# Designing a minibinder for a Chryseobacterium peptidase M48 protein

The target is the peptidase M48 domain-containing protein from Chryseobacterium aquaticum.

Target sequence: MYKITPDNLTRIQLSIERIKNNTEDYDLDSVPIIIADVEHAQIISPENKVLERAYLTSFGAVKGNIIYDNSIFHLIVLNFEYIKMFDLNNEELDGVLSHELGHIFNKYKFEKVPTYLDLIGGKASIEDIEKIKKNNRNNNEFYADHFSKITRNSEGLIRCINKFIKSEIFDNEDLFTLRIAALNSDQIYRGEVHRAHL

Starting binder: MSEEEFVKRLAIFIVEELSPLLSSEGRSLTVDILIRLKTKRYVYLRVVVVYDNDDDDDDDKKYIYKIYFKPRRRR

Predicted structure:
């Protein structure tokens, strides 16, 4: 059974270097970048519903600025099964990896969600809370996607998202459609600039 | 600390950070890790986590971490 090979890691390595070469304004070298692939996911909900939905709705998960032993790292967790499943070529890989790096280098600053006290005090409604949470989730993705435009890899990302839509594996099609529209627009989504480039 | 020892410890830390995302029914986990260092060097490794079941089946249950580096070319 094929899970991960040196060839897959080499493809990721080359992808990172292509992305870095296209984005001198962002210092991908300032901290180590760690890419971890999980050979298999055996996470099953109590109802035997597939938590695949959490992994199947995204290519990976990202945690930037992890602190370990007084050092800082960026962690990208990928599901390498999707590279094979969707037969991603290099342009598509660069697109989706640009998106994941965008969660580190082009982050959306979340709008403050009203608190329980705000709700009780009548200063916010449940509808206000849900709207802000939804906007935060969507904008988080839009800002990460915009990094693929910065790295000149948005075409590959759009093709990859279209593959996700066509597969019907994910129940996130509404957001995928909005992401493609945003990627095709002149809309500018820029997060905080990494200080190392100043 | 040597770069190799640092990378080994970091790899174990990463697998431990991943553990809550994985099935509790799994008794082995393999994680392939690519580390891009600040020097732009890449280190490949595979971490295999094995549940240590020594037939006593007591509260000494432990996870064993096996770390395999990708072979490097010799000069």
């Amino acid at each position: 059974m094929y899970k991960i090979t040196p060839d897959n890691l080499t493809r990721i390595q080359l992808s990172i270097e292509r992305i870095k070469n296209n984005t001198e304004d962002y210092d991908l070298d300032s901290v180590p970048i760690i890419i971890a692939d999980v050979e298999h996911a055996q996470i099953i909900s109590p109802e035997n519903k597939v938590l695949e939905r959490a992994y199947l709705t995204s290519f990976g998960a990202v945690k930037g600025n992890i602190i370990y032993d007084n050092s800082i790292f960026h962690l990208i967790v990928l599901n390498f099964e999707y590279i094979k499943m969707f037969d991603l070529n290099n342009e598509e890989l660069d697109g989706v990896l640009s998106h994941e790096l965008g969660h580190i280098f082009n982050k959306y600053k979340f709008e403050k969600v009203p608190t329980y006290l705000d709700l009780i005090g009548g200063k916010a409604s449940i509808e206000d809370i849900e709207k802000i949470k939804k906007n935060n989730r969507n904008n988080n993705e839009f800002y990460a996607d915009h990094f693929s435009k910065i790295t000149r890899n948005s075409e590959g990302l759009i093709r990859c998202i279209n593959k996700f839509i066509k597969s019907e594996i994910f129940d996130n099609e509404d957001l995928f459609t909005l992401r493609i529209a945003a990627l095709n627009s002149d809309q500018i989504y820029r997060g905080e600039v990494h200080r190392a480039h100043l | 600390m040597s770069e190799e020892e640092f990378v080994k410890r970091l790899a174990i830390f990463i697998v431990e950070e991943l553990s809550p995302l994985l099935s509790s029914e799994g008794r082995s986990l393999t994680v392939d890790i690519l580390i891009r260092l600040k020097t732009k060097r890449y280190v490949y490794l595979r971490v295999v986590v094995v549940y240590d079941n020594d037939d006593d089946d007591d509260d000494d249950k432990k996870y064993i971490y096996k770390i395999y580096f990708k072979p490097r070319r010799r000069r």

All structures and binding outcomes here are computed predictions, not measurements.

## 1. Positions 30, 33 and 36

Does giving the binder isoleucine in place of Thr30, leucine in place of Ile33 and proline in place of Arg36 hurt binding?

Prediction: No, it helps. This variant becomes the parent, the best design so far and the base for further substitutions.

Arg36 formed salt bridges with target Glu17 and Asp29, whereas Pro36 rests against target Pro32, Ile33 and Ile34. Leu33 settles onto target Ala36, and position 30 loses its backbone hydrogen bond to target Glu39. Nonpolar packing may outweigh the lost polar contacts, but the pose also shifts, so no single substitution earns the credit.

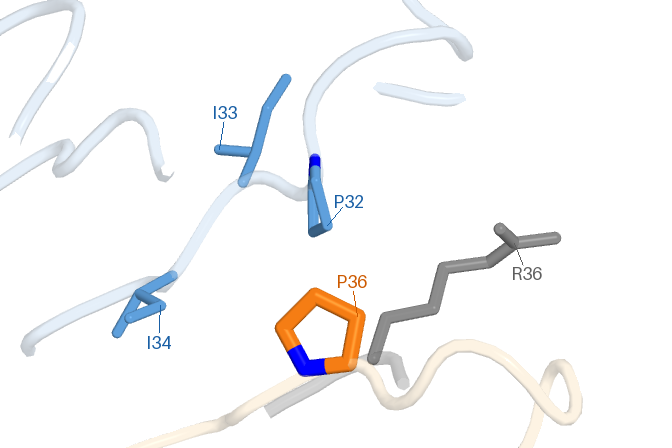
Proline (orange) in place of Arg36 (gray) beside target Pro32, Ile33 and Ile34 (blue), with the old binder laid onto the new pose. Here and below, any dashes link polar atoms that lie close in one sampled model; only those that persist from model to model count as bonds in the text.

## 2. Positions 10 and 14

Do tyrosine in place of Leu10 and phenylalanine in place of Ile14 weaken or strengthen the binder's association with the target?

Prediction: They weaken it.

On the binder's helix, position 10 keeps target Tyr68 and Phe73 but loses Ile34. Position 14 keeps target Ile34 and trades Leu75 for Ile66 and Phe73. This hydrophobic patch may fit aliphatic side chains better than larger, rigid rings.

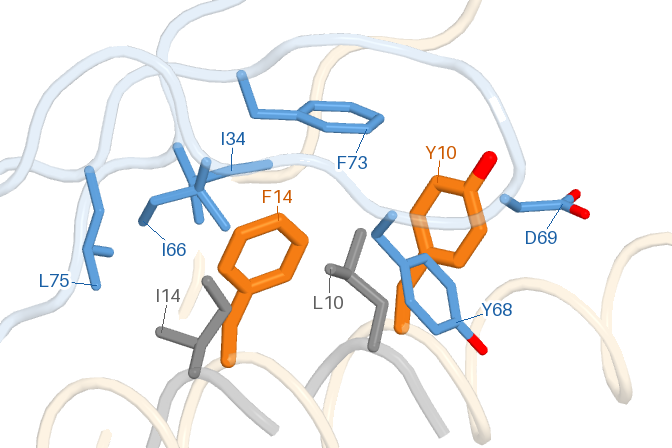
Tyrosine in place of Leu10 and phenylalanine in place of Ile14, near target Ile34, Tyr68 and Phe73.

## 3. Positions 9, 17 and 26

Is a binder with tryptophan in place of Arg9, aspartate in place of Glu17 and isoleucine in place of Gly26 an improvement or a regression?

Prediction: A large regression.

The variant cannot be placed reliably on the target. In the parent's helix, Arg9 lies against target Tyr68 and Glu17 pairs with target Lys63. Disturbing these contacts, or stiffening the Gly26 loop, could be responsible.

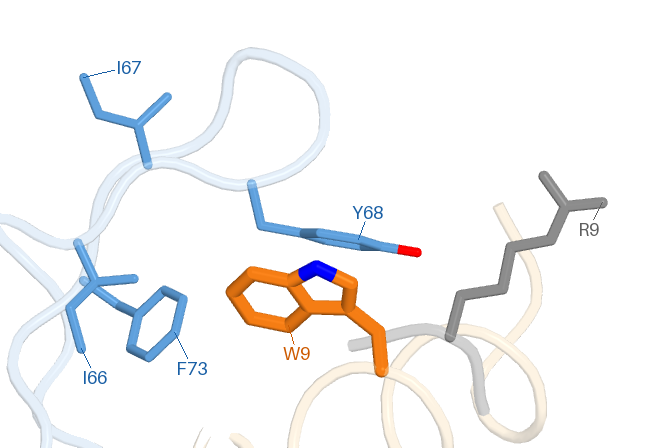
Tryptophan in place of Arg9, with target Ile66, Ile67, Tyr68 and Phe73.

## 4. Positions 42, 70 and 71

Do glutamate in place of Tyr42, leucine in place of Lys70 and glutamate in place of Pro71 make a better or a worse binder?

Prediction: Neither; it stays comparable, and the parent is kept.

On the second strand, Glu42 hydrogen-bonds to target Gln13, as tyrosine did. In the tail, Leu70 loses most of lysine's contact with target Ile4 and Glu71 only grazes target Pro6, suggesting that the tail contributes little.

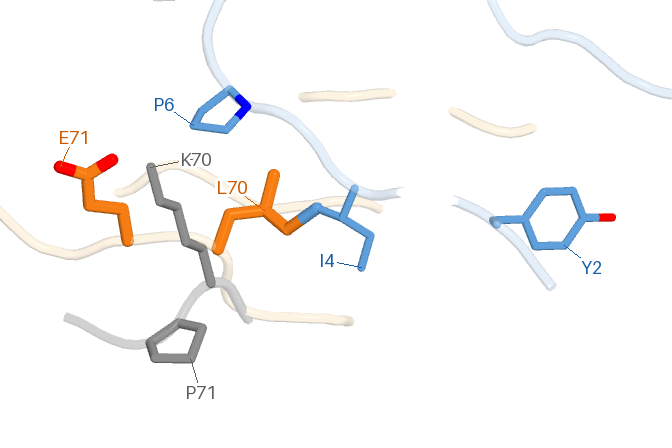
Leucine in place of Lys70 and glutamate in place of Pro71, near target Tyr2, Ile4 and Pro6.

## 5. Positions 6, 21 and 30

Which binds more strongly, the parent or a variant with tryptophan in place of Phe6, phenylalanine in place of Leu21 and leucine in place of Ile30?

Prediction: The parent, by far.

Phe6 sat against target Tyr68 and Phe73, while Leu21 and Ile30 made only glancing contacts. Bigger rings may crowd the helix's binding face, but no dependable pose emerges to show it.

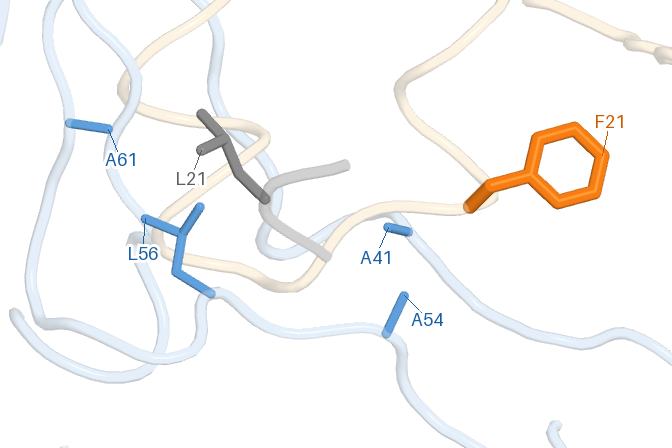
Phenylalanine in place of Leu21, overlaid on the parent's pose near target Leu56 and Ala61.

## 6. Positions 17, 28 and 32

Does giving the binder aspartate in place of Glu17, tryptophan in place of Ser28 and histidine in place of Asp32 hurt binding?

Prediction: Yes, it hurts.

Asp17 keeps the salt bridge to target Lys63 but loses the backbone hydrogen bond, perhaps because it is shorter. Trp28 gains contact with target Ala41, and His32 with target Ile4 and Glu39. These mostly added contacts do not explain the decline.

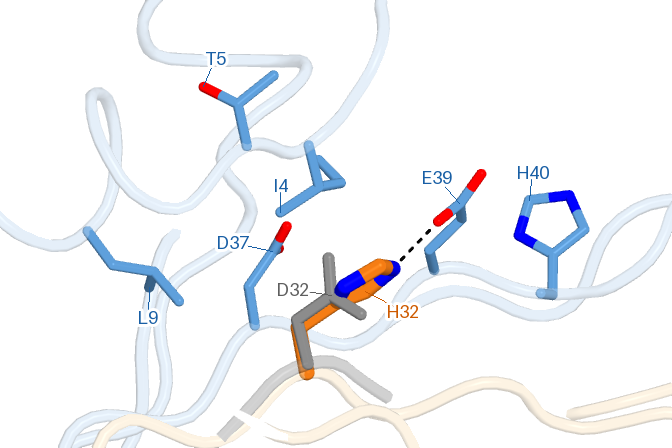
Histidine in place of Asp32, near target Ile4, Asp37 and Glu39.

## 7. Positions 9 and 17

Do isoleucine in place of Arg9 and tryptophan in place of Glu17 weaken or strengthen the binder's hold?

Prediction: They weaken it.

Ile9 still meets target Tyr68. Trp17 lies against target Lys63 and Leu75, but a neutral ring cannot reproduce glutamate's salt bridge to that lysine, a plausible cost.

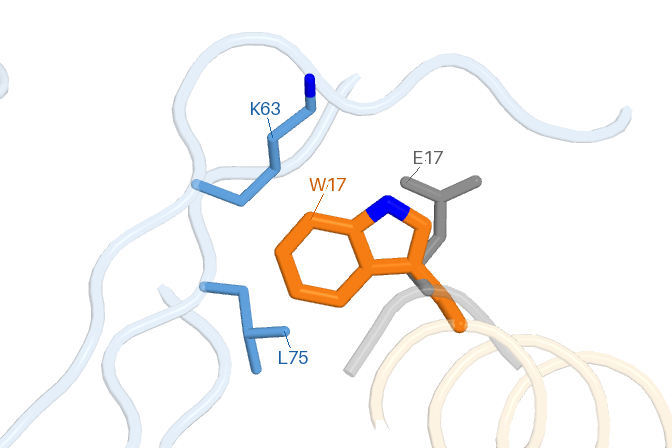
Tryptophan in place of Glu17, beside target Lys63 and Leu75.

## 8. Positions 32, 35 and 44

Is a binder with valine in place of Asp32, proline in place of Ile35 and tryptophan in place of Tyr44 an improvement or a regression?

Prediction: A severe regression.

No trustworthy complex emerges. In the parent, Asp32 pairs through its backbone with target Asp37, Ile35 contacts target Ile34, and Tyr44 covers target Leu9. A second proline beside Pro36 may distort the binder's pairing strand, though its effect is not isolated.

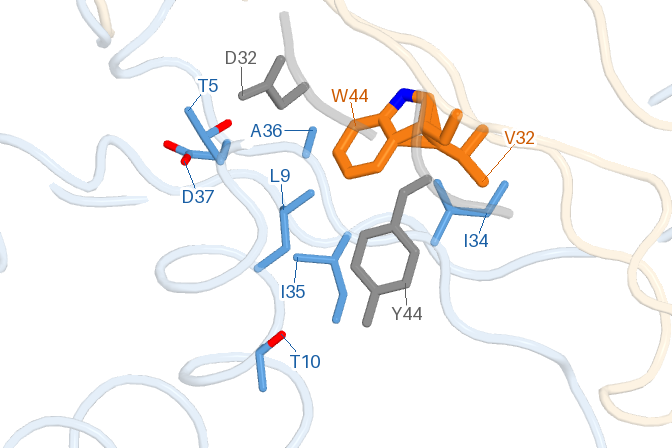
Tryptophan in place of Tyr44 and valine in place of Asp32, overlaid on the parent's pose near target Leu9 and Asp37.

## 9. Positions 6, 27 and 31

Do arginine in place of Phe6, glutamate in place of Arg27 and alanine in place of Val31 make a better or a worse binder?

Prediction: A worse binder.

Arg6 gives up phenylalanine's packing against target Tyr68 and Phe73, and loop residue 27 loosens from target Ile43. Position 31 remains peripheral. Lost nonpolar contact is a likely cause.

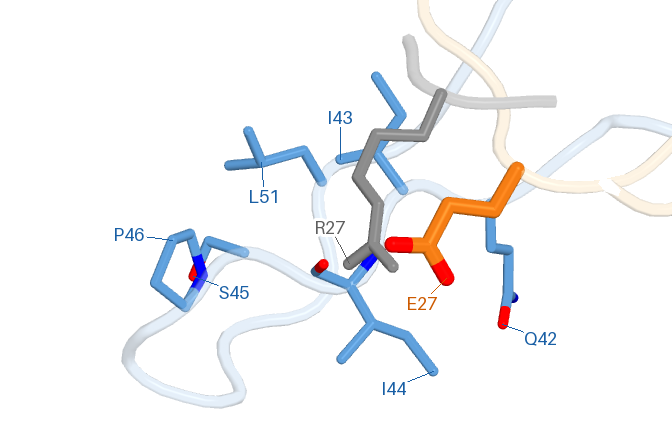
Glutamate in place of Arg27, near target Gln42 and Ile43.

## 10. Positions 6 and 32

Which binds more strongly, the parent or a variant with tyrosine in place of Phe6 and asparagine in place of Asp32?

Prediction: The variant appears stronger and becomes the parent.

Asp32 held a negative charge close to target Asp37. Neutral Asn32 keeps the backbone pairing and adds hydrogen bonds to target Asp37 and Glu39, plausibly turning repulsion into attraction. Tyr6 retains target Tyr68 but loses Phe73. The two contributions cannot be separated.

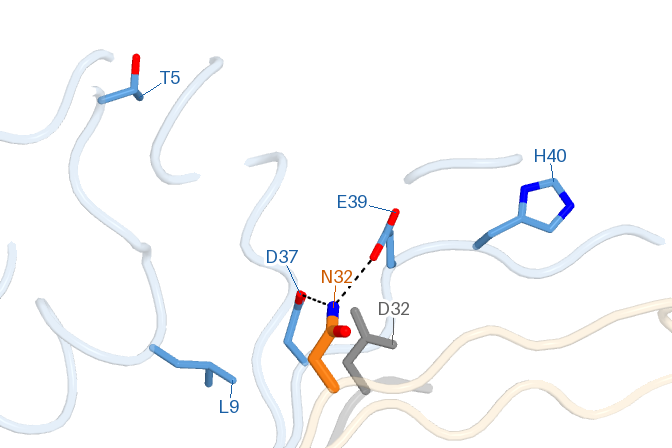
Asparagine in place of Asp32, beside target Asp37 and Glu39.

## 11. Positions 28 and 75

Does giving the binder threonine in place of Ser28 and valine in place of Arg75 hurt binding?

Prediction: No, binding is essentially unchanged, and the parent stays.

Like serine, Thr28 only skims the target around Ala41 and Gln42. The binder's last residue makes no lasting contact in either form.

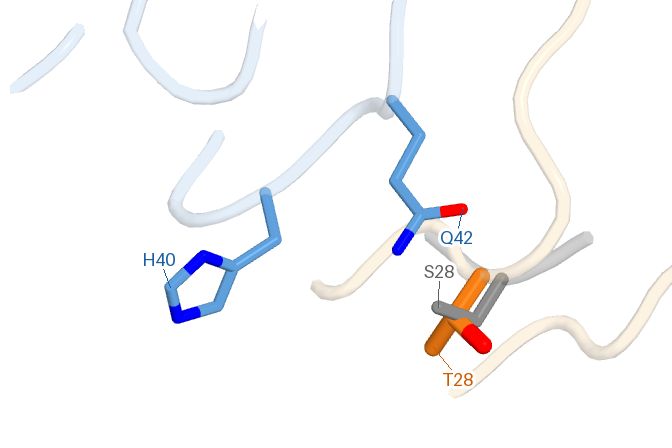
Threonine in place of Ser28, near target His40 and Gln42.

## 12. Positions 27, 28 and 29

Do leucine in place of Arg27, asparagine in place of Ser28 and phenylalanine in place of Leu29 weaken or strengthen the binder's association?

Prediction: They weaken it greatly.

The variant finds no convincing pose. These residues lead into the first strand and had little or no target contact in the parent, so contacts do not account for the loss.

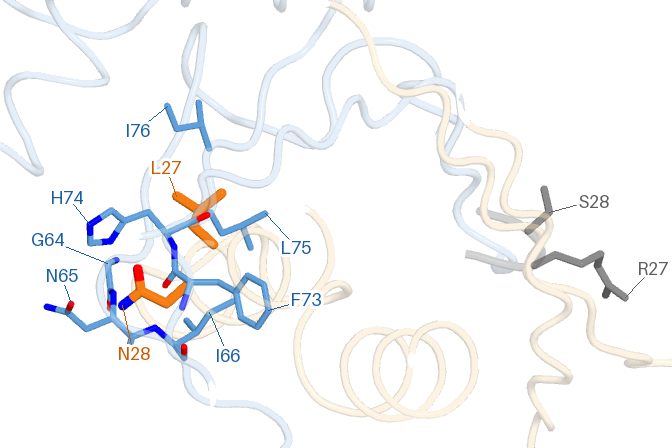
Leucine in place of Arg27 and asparagine in place of Ser28, overlaid on the parent's pose, with target Ile66, Phe73 and Leu75.

## 13. Positions 10 and 29

Is a binder with tyrosine in place of both Leu10 and Leu29 an improvement or a regression?

Prediction: A large regression.

Tyr10 keeps leucine's partners, target Ile34, Tyr68 and Phe73, and Tyr29 reaches target Ala41. However, binder Tyr6 loses target Tyr68. Position 6 also lost that contact in variant 2, so a ring at position 10 may displace its helical neighbor.

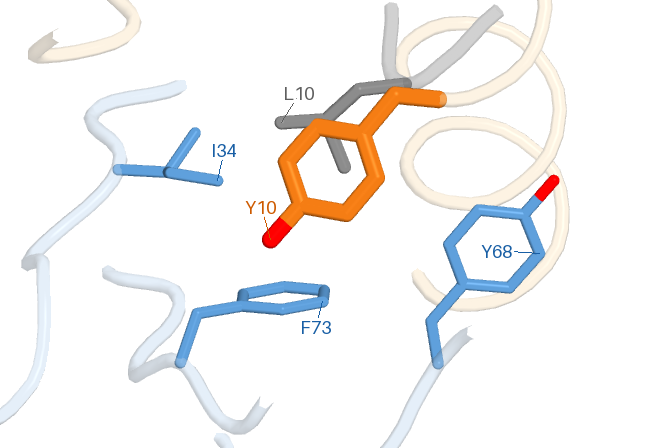
Tyrosine in place of Leu10, among target Ile34, Tyr68 and Phe73.

## 14. Positions 10 and 26

Do tryptophan in place of Leu10 and isoleucine in place of Gly26 make a better or a worse binder?

Prediction: A much worse binder.

Its position on the target is uncertain. Tryptophan may be too large for leucine's spot among target Ile34, Tyr68 and Phe73. Yet Ile26 also appeared in variant 3, so losing the flexible loop glycine may matter too.

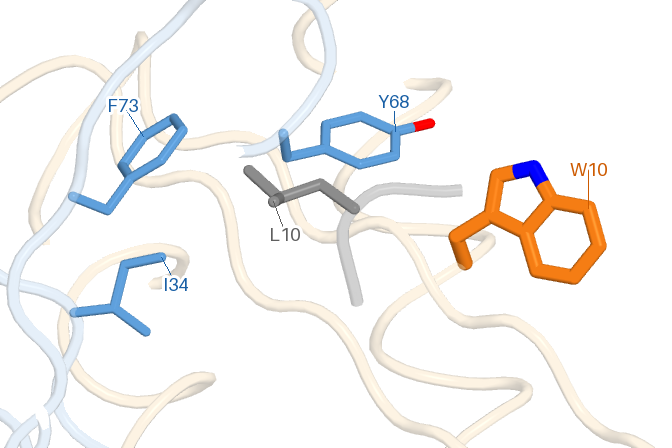
Tryptophan in place of Leu10, overlaid on the parent's pose near target Ile34, Tyr68 and Phe73.

## 15. Positions 7, 18 and 31

Which binds more strongly, the parent or a variant with isoleucine in place of both Val7 and Leu18, and alanine in place of Val31?

Prediction: The parent, by a wide margin.

Position 7 stays off the target, and Ile18 packs more fully against target Ala36, Val38 and Val77. Elsewhere, binder Leu22 loses target Val38, and Asn32 loses its hydrogen bond to target Glu39. The small Ala31, shared with variant 9, may support the strand poorly.

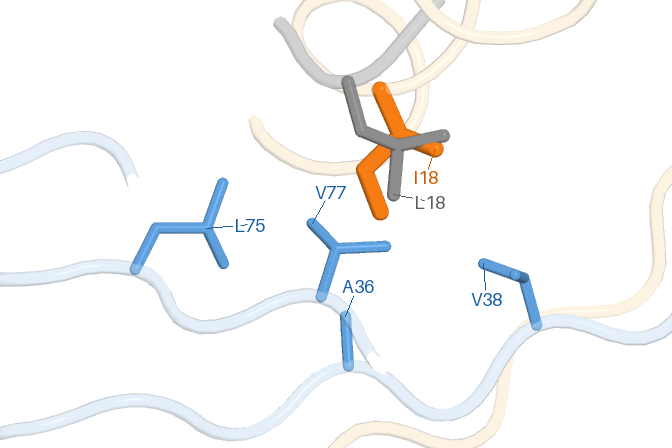
Isoleucine in place of Leu18, near target Ala36, Val38 and Val77.

## 16. Positions 14, 32 and 33

Does giving the binder tryptophan in place of Ile14, lysine in place of Asn32 and isoleucine in place of Leu33 hurt binding?

Prediction: Yes, badly.

No reliable pose remains. Ile14 fitted against target Ile34 and Leu75, Asn32 bonded to target Asp37 and Glu39, and Leu33 covered target Ala36. Excess bulk at position 14 would fit with variant 2, but any of the three could contribute.

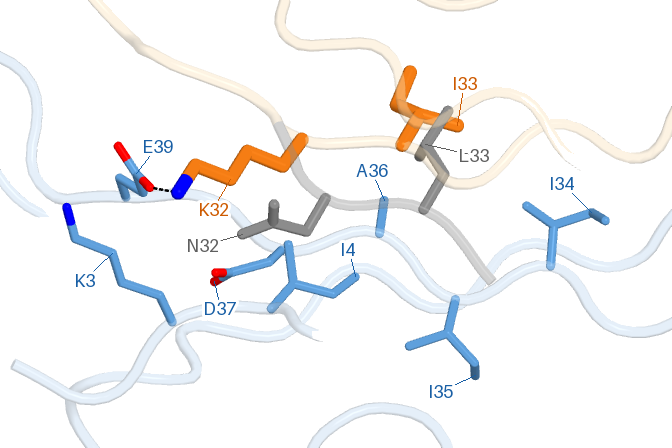
Lysine in place of Asn32 and isoleucine in place of Leu33, with target Ala36, Asp37 and Glu39.

## 17. Positions 28, 29 and 42

Do asparagine in place of Ser28, phenylalanine in place of Leu29 and glutamate in place of Tyr42 weaken or strengthen the binder's association?

Prediction: They strengthen it, and this variant becomes the parent.

Glu42 hydrogen-bonds to target Gln13, where the previous parent's tyrosine only packed, and binder Ile35 gains contact with target Ile34. Asn28 and Phe29 make no persistent target contact. Since Glu42 was also in the neutral variant 4, the source of the gain is unclear. Asn28 and Phe29 both appeared in variant 12, which casts suspicion on that variant's replacement of Arg27.

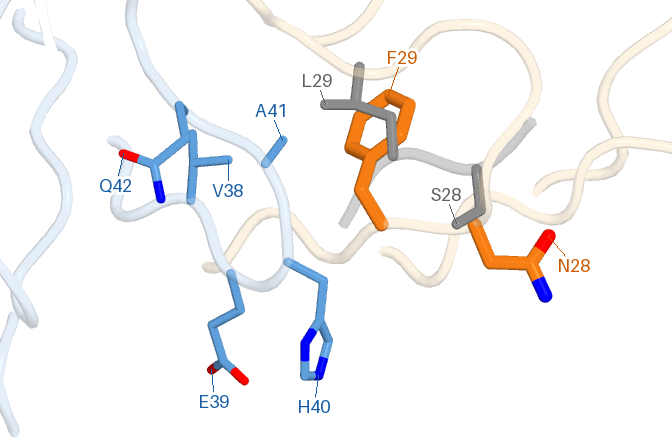
Asparagine in place of Ser28 and phenylalanine in place of Leu29, with target Val38, Ala41 and Gln42.

## 18. Positions 18, 39 and 44

Is a binder with isoleucine in place of Leu18, aspartate in place of Thr39 and isoleucine in place of Tyr44 an improvement or a regression?

Prediction: Neither; it performs on par, and the parent is kept.

Ile18 preserves contact with target Val77, Ile44 keeps target Leu9 and adds Pro6, and loop position 39 stays off the interface. Both packing sites seem to tolerate another hydrophobic side chain.

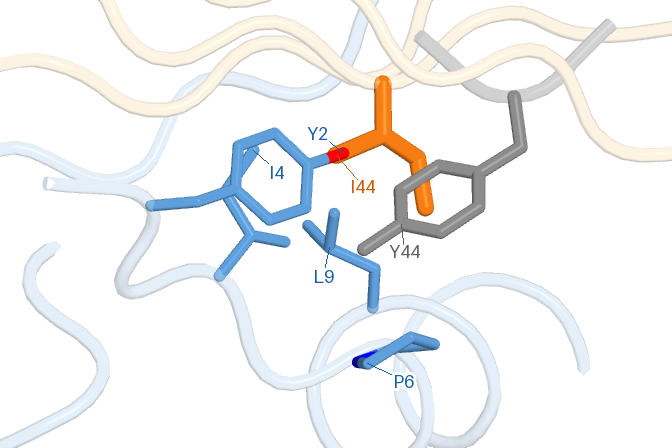
Isoleucine in place of Tyr44, near target Pro6 and Leu9.

## What this target wants

Variant 17 is the best design overall, with far better predicted binding than the start. It carries Tyr6, Asn28, Phe29, Ile30, Asn32, Leu33, Pro36 and Glu42, accumulated from variants 1, 10 and 17.

Final binder: MSEEEYVKRLAIFIVEELSPLLSSEGRNFIVNLLIPLKTKREVYLRVVVVYDNDDDDDDDKKYIYKIYFKPRRRR

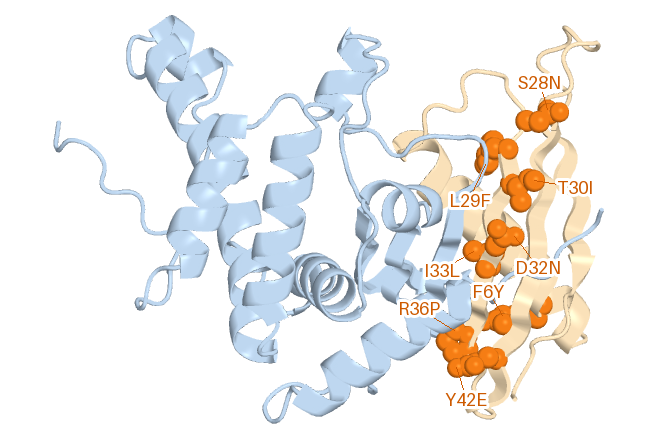
The final complex, with the target pale blue, the binder pale orange and side chains that differ from the start as orange spheres.

The predictions favor a helix covering the target's hydrophobic face. Aromatic residues at binder positions 6 and 13 meet target Tyr68, while aliphatic residues at 10, 14 and 18 cover target Ile34, Phe73, Leu75 and Val77. Glutamate at 17 pairs with target Lys63.

They also favor a strand whose backbone at binder positions 30, 32 and 34 pairs with target Glu39, Asp37 and Ile35. Neutral, hydrogen-bonding asparagine suits position 32, followed by nonpolar residues from 33 to 36. On the binder's second strand, Glu42 bonds to target Gln13, a hydrophobic residue at 44 covers target Leu9, and Arg46 forms a salt bridge with target Glu39.

Because substitutions always came in groups, the cautions are inferences. The predictions disfavor rings at binder positions 10 and 14, alanine at 31, proline at 35, and the replacements tried for Glu17, Gly26 and Arg27.